The target is a lipocalin-like domain-containing protein from Mesotoga, possibly just one domain of it. The site lies across several strands and a nearby loop, and mixes acidic side chains with hydrophobic ones. The binder is a 117-residue nanobody, with numbering sequential along each chain.

Target sequence: MVLSGCFLASFPNMIGTWKTSVTKVEGGSVTPIDLVGTSQEGADFSGTAVRPLSTYTGTIEGEVTRFGKIVMEVIFCSYKDGVVFTLNMSGTVSGENMSGAASELLNGYPVDSDYTWLSVRE

Starting nanobody: QVQLVESGGGLVQAGDSLRLSCAASGRDFFFRRAGWFRQAPGKERERVASINYLSDSTDYADSVKGRFTISRDNAKRTLYLQMNTLKPEDTAVYYCAAKGFRSGDYWGQGTQVTVSS

Structure prediction before any mutation:
């Protein structure tokens, strides 16, 4: 809630479909993911994730500041024979664009790979 | 797997300062919120200070406001509690704790702080 006499910026709107490209830092391979914000209350948002070229779907839990800093956890629980695939994503959102860095976990254990990501709201 | 490890506790005199540290083992220190709790003998565990990792907003128990400061170092992925003007009633085991997005709480093993008069 407002705590001072200055204007408090609104939380960025995370609702909608964000067409996302996740690029592996080493090697440069790109994985498309649709991140779909479906619910938001203030700083907290949630949604679903879809790999466009497959049937794998996942879920999003995230948080955003009024100034556009963002973190979110994207989890695919039934990825490849029941493996839990997680992307821990952080970065910034400005208008219809987001970008940042990500790390990967498999079954809760970190994988030694770093990613960048770019996202545009459809 | 994430494990939290506290350090910096010890025996000090009233009026002294101590700085507690909390580090996560493993590569990925991805939490929503983190904080410090304490438990004195025969008492329930109480929240001392907390910080939201993204916004850096902080919250303190009334008993420590103005004396304790929670902070973090993103480069070292470390949480700190600076405890100034320590009093005998601050004597307790201090625990670092963190809350992820979907998992339960993570807790350290605790570090003893003893403040003698």

All structures and binding effects here are computed predictions, not experimental findings. Each design edits the running best and is compared with it.

The first design combines D28W, F30P, L54G and F101R. In CDR1, D28 hydrogen-bonds to the target's N88 and S103, and F30 rests on its V71, M72 and N88. L54 in CDR2 covers target E63 to T65 and K69 to V71, while F101 in CDR3 lies on target E61, G62, V71 and E73. The variant shows reduced predicted binding and cannot be placed reliably. Losing so much hydrophobic contact is a plausible cause, though no single edit can be blamed.

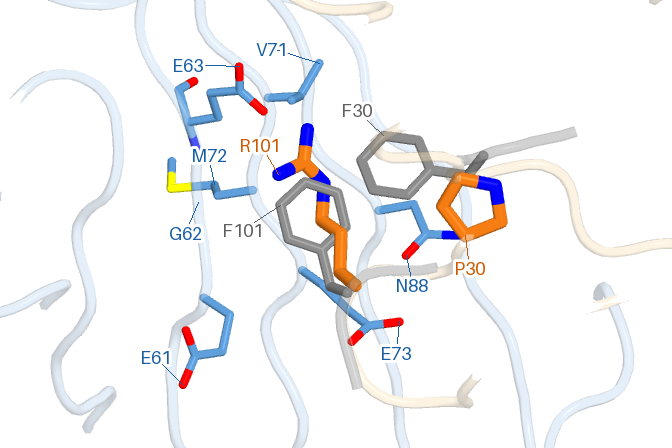
F101R and F30P laid onto the earlier pose near target E61, E63, V71 and N88, with old side chains gray, new ones orange and target residues blue. Throughout, dashed lines are the polar contacts of just the one model drawn; the discussion ignores those that don't recur across predictions.

Next comes Y53I, at a CDR2 position with no stable hold on the target. It seems to help predicted binding and becomes the running best. I53 makes no lasting contact either, but the pose shifts. Binder F31 settles on target V71 and N88, and F101 reaches target M72. Meanwhile F30 leaves target V71 and M72, and D28 loses its bond to target S103. The benefit is probably indirect, through how the loops sit.

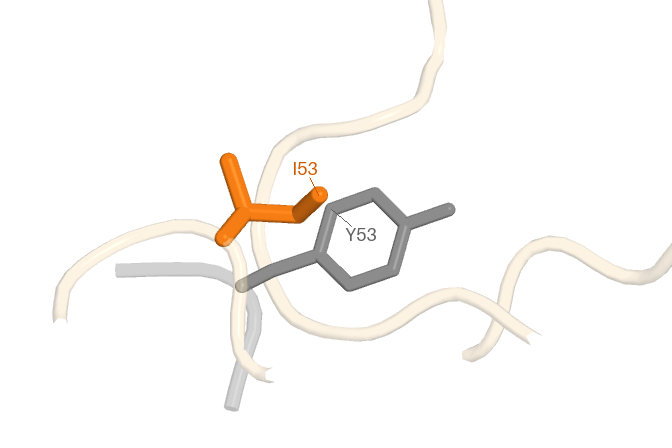
Y53I, with no target residue near enough to draw.

F29L, R102L, S103N and Y106K are tried together. Binder F29 and Y106 lean on target P110, and binder S103 hydrogen-bonds to target E73. R102 forms a salt bridge with that same glutamate, hydrogen-bonds to target T59 and rests against E61 and I75. Where these edits are made, predicted affinity drops sharply, and no dependable pose emerges. Leucine cannot replace arginine's polar bonds, which may be part of the cost.

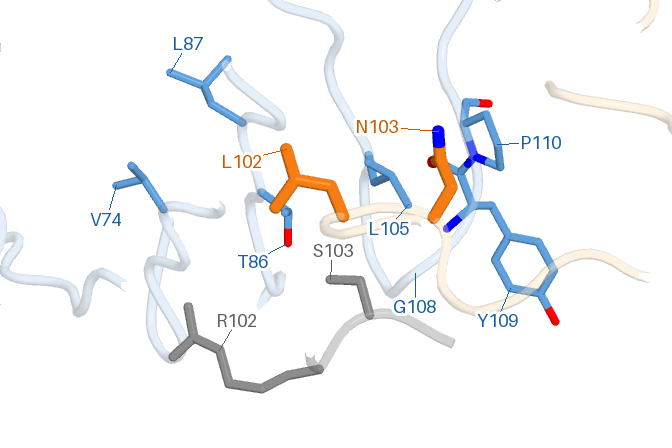
R102L and S103N overlaid on the earlier pose, with target V74, L105, Y109 and P110 among the residues drawn.

The next design carries I53L, L54R, F101Y and R102K. I53 has no regular partner, whereas L54 and F101 flank target V71 and R102 binds target T59 and E73. This variant shows greatly reduced predicted binding, and its placement is uncertain. Arginine at 54 would bring positive charge near target K69, and lysine at 102 offers fewer hydrogen-bond donors, but these effects cannot be separated.

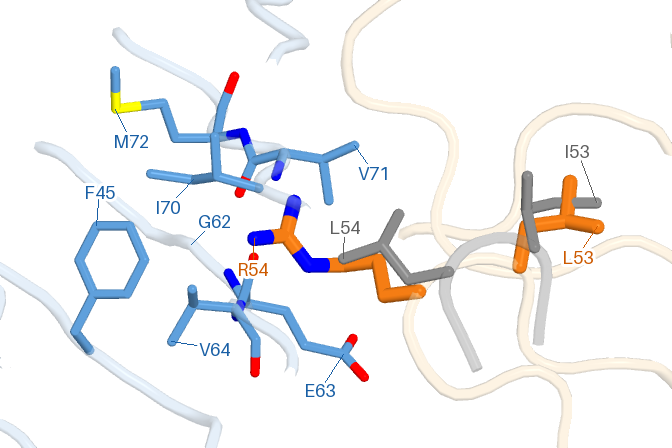
L54R and I53L overlaid on the earlier pose near target E63, V64, I70 and V71.

F30Y adds a hydroxyl to a ring that now has no consistent target contact. It seems to hurt predicted binding badly. The model settles on no trustworthy pose, and the contacts do not explain why.

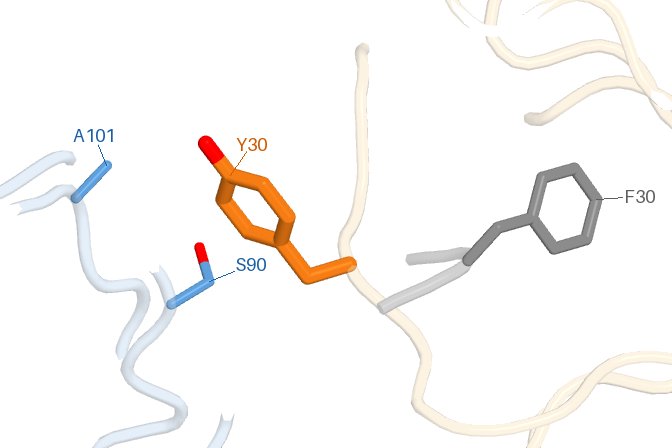
F30Y overlaid on the earlier pose, with target S90 and A101.

N52Y replaces a CDR2 asparagine that hydrogen-bonds to target E63. With this edit, modelled affinity slips. Y52 finds no stable partner, and binder F31 comes off target V71. The ring probably cannot put a donor where the compact amide did.

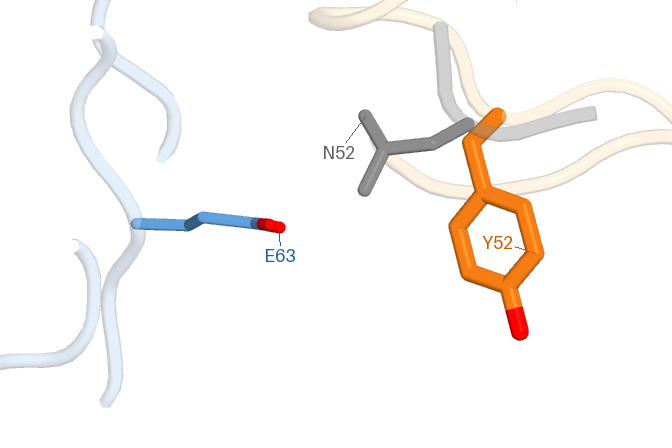
N52Y beside target E63.

D28K, F29D, F30Y and D56E arrive together. Of the old residues, only F29 has a persistent contact, with target P110. The variant shows improved predicted binding, and all its edits are carried forward. In a shifted pose, K28 lies on target P110, D29 grazes G108 and Y30 replaces F31 on V71, while E56 has no firm contact. Binder R27 trades salt bridges with target D112 and D114 for packing on G108 and Y109, and binder R32 gains a salt bridge with target D44. No edit earns the credit alone. F30Y did poorly by itself, so its effect apparently depends on its neighbours.

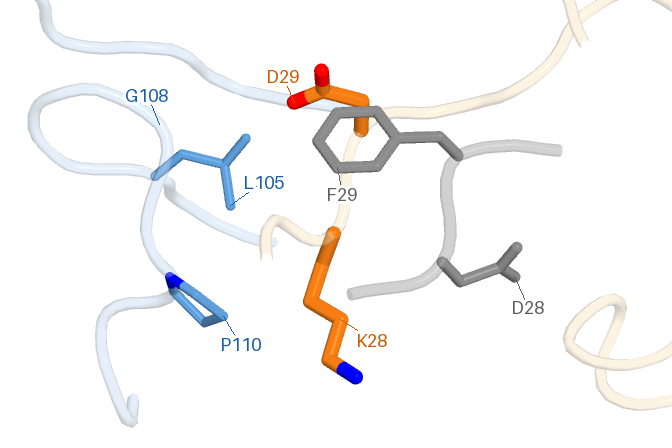
D28K and F29D near target L105, G108 and P110, with the old binder laid onto the new pose.

F31L shrinks a CDR1 side chain that no longer holds on to the target. It seems to help modelled binding and joins the running best. L31 also stays out of steady contact, and the one new feature is binder D29 approaching target E73, a like charge. These contacts do not account for the gain.

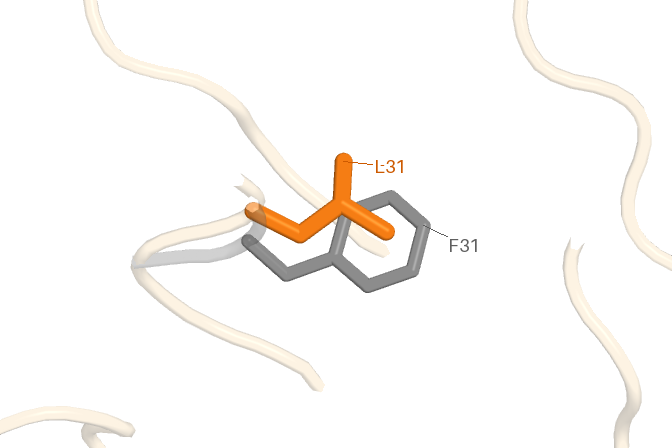
F31L, with no target residue within drawing range.

D105Y alters a CDR3 aspartate with no lasting target partner. Where it is made, predicted affinity is roughly preserved, and the running best keeps D105. The tyrosine finds no partner either, which suggests this position contributes little to the interface.

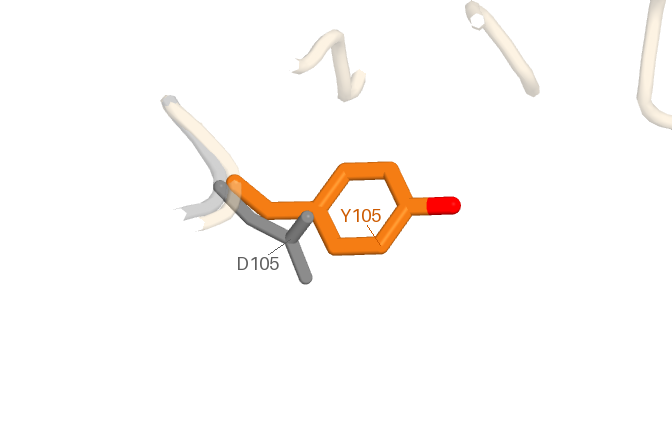
D105Y, with no target residue close enough to show.

D29S removes the binder's negative charge beside target E73. The variant shows reduced predicted binding. S29 only brushes target L105, and the hydrogen bonds from binder R27 and K28 to the backbone of target N107 and G108 disappear. D29 may help shape CDR1 for those bonds, outweighing any repulsion.

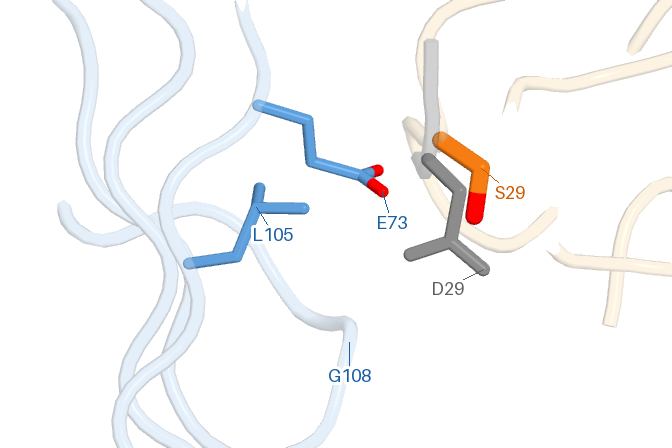
D29S with target E73, L105 and G108.

N52D swaps the amide that bonds to target E63 for a carboxylate of similar size. It seems to hurt predicted binding severely. D52 now sets negative charge against E63. Binder R32 gains packing on that glutamate, but CDR1's bonds to target N107 and G108 are lost. Together with N52Y, this suggests the position needs a compact hydrogen-bond donor.

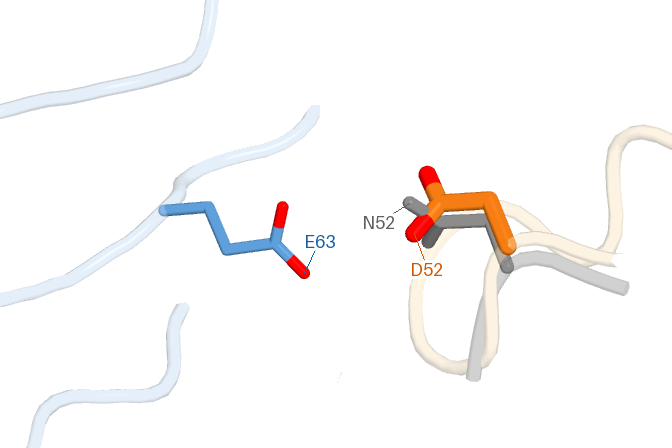
N52D beside target E63.

Another design combines R27P, Y30H, N52F and S55D. R27 grips the target loop from N107 to Y109, Y30 rests on target V71, N52 bonds to target E63, and S55 skims target T65. With these edits, computed affinity falls steeply and the binder has no well-defined position. Neither proline nor phenylalanine can donate the old side-chain hydrogen bonds, which may contribute.

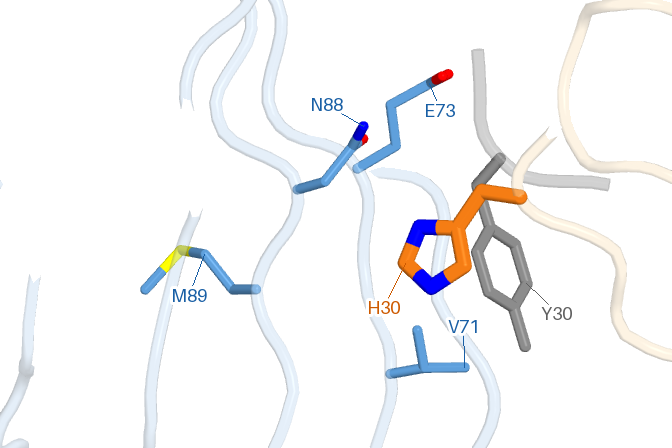
Y30H with target V71, E73, N88 and M89.

G26Q adds a side chain where the binder's glycine lightly meets target Y109. The variant shows weaker predicted binding. Q26 makes no stable contact, R27 lets go of target N107 and Y109, and K28 loses its backbone bond to target G108. Glycine's flexibility or small size probably lets CDR1 fit against this loop.

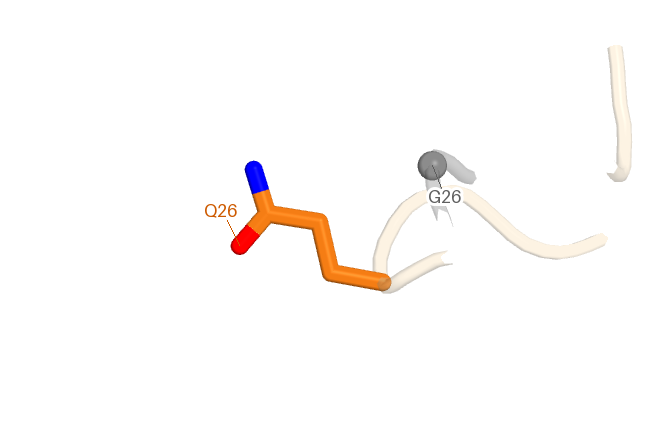
G26Q, with the old binder laid onto the new pose and no target residue near enough to draw.

Y30W enlarges the ring that sits on target V71. It seems to hurt predicted binding greatly. The pose shifts, W30 has no consistent partner, and R27 and K28 lose their hydrogen bonds to the target loop. The larger indole may not fit where tyrosine does in this version of CDR1.

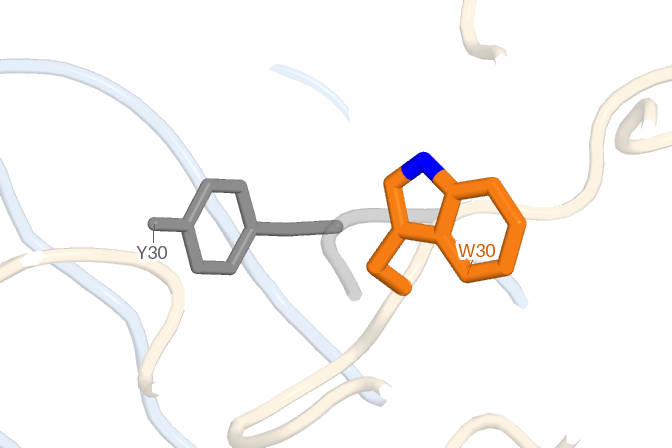
Y30W, with the old binder laid onto the new pose and no target residue in range.

R27I, R32M, N52S and E56L are made together. R27 holds the target loop, R32 forms salt bridges with target D44 and E63, N52 bonds to E63, and E56 just reaches target K69. Here predicted affinity plunges, leaving no credible pose. Removing positive charge from a binder facing acidic residues is a likely factor, though the edits are not isolated.

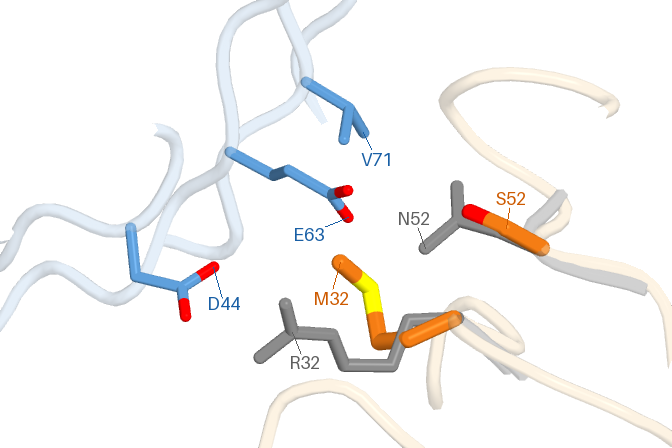
R32M and N52S overlaid on the earlier pose near target D44, E63 and V71.

F101R now appears alone, replacing the ring that spans target E61 to E63, V71 and E73. The variant shows much weaker predicted binding. R101 forms a salt bridge with target E63, but the ring's packing is gone, as are CDR1's holds on target N107, G108 and P110. Despite the surrounding acids, this spot appears to favor a flat hydrophobic group, which can cover glycine, valine and the carbon stems of the glutamates.

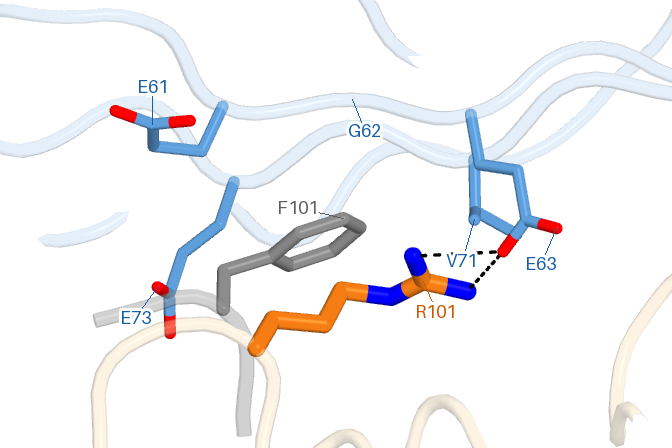
F101R among target E61, G62, E63, V71 and E73.

R27Y replaces the arginine that bonds to the backbone of target N107 and lies along G108 and Y109. It seems to hurt predicted binding. Y27 keeps no regular contact, and K28's backbone bond to target G108 goes too. Arginine's long, flexible chain probably allows packing and hydrogen bonding at once, in a way the rigid ring cannot.

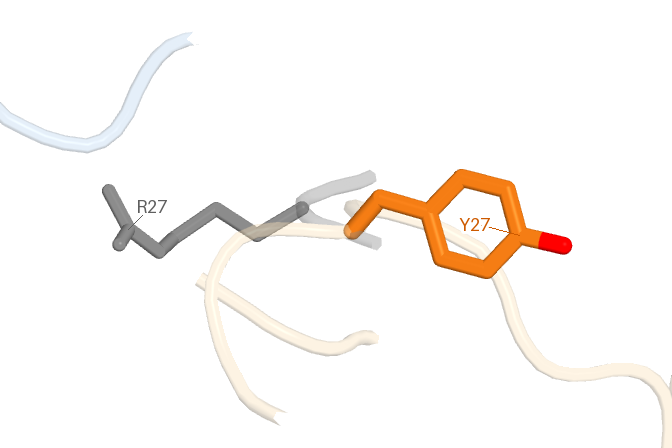
R27Y, with the old binder laid onto the new pose and no target residue close enough to draw.

The best design overall carries D28K, F29D, F30Y, F31L, Y53I and D56E. It is predicted to bind far better than the starting nanobody, with moderate confidence in the modelled interface.

Final sequence: QVQLVESGGGLVQAGDSLRLSCAASGRKDYLRRAGWFRQAPGKERERVASINILSESTDYADSVKGRFTISRDNAKRTLYLQMNTLKPEDTAVYYCAAKGFRSGDYWGQGTQVTVSS

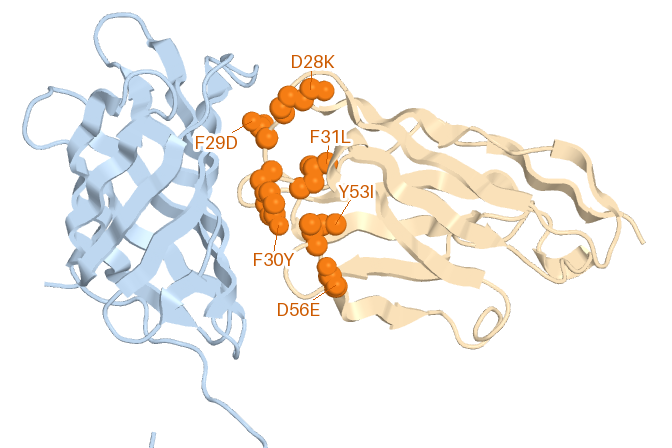
The final complex, with the target pale blue, the binder pale orange and side chains that differ from the start as orange spheres.

The predictions favor a binder that covers the surface around target V71 with hydrophobic side chains: phenylalanine at 101, leucine at 54 and, given the other CDR1 edits, tyrosine at 30. The acids around that patch suit a small neutral donor at 52 for target E63, arginine at 32 for D44 and E63, and arginine at 102 for E73 and neighbouring T59. Support for L54, R32 and R102 comes only from their contacts and from combined edits.

At the target loop from N107 to P110, the predictions favor arginine at binder position 27 and a backbone hydrogen bond from K28, apparently helped by G26 and D29. They also prefer aliphatic residues to the original aromatics at 31 and 53, although neither has a steady target contact. They disfavor acid or a bulky ring at 52, tryptophan at 30, trading the ring at 101 for a salt bridge, and edits that loosen CDR1 from the target loop.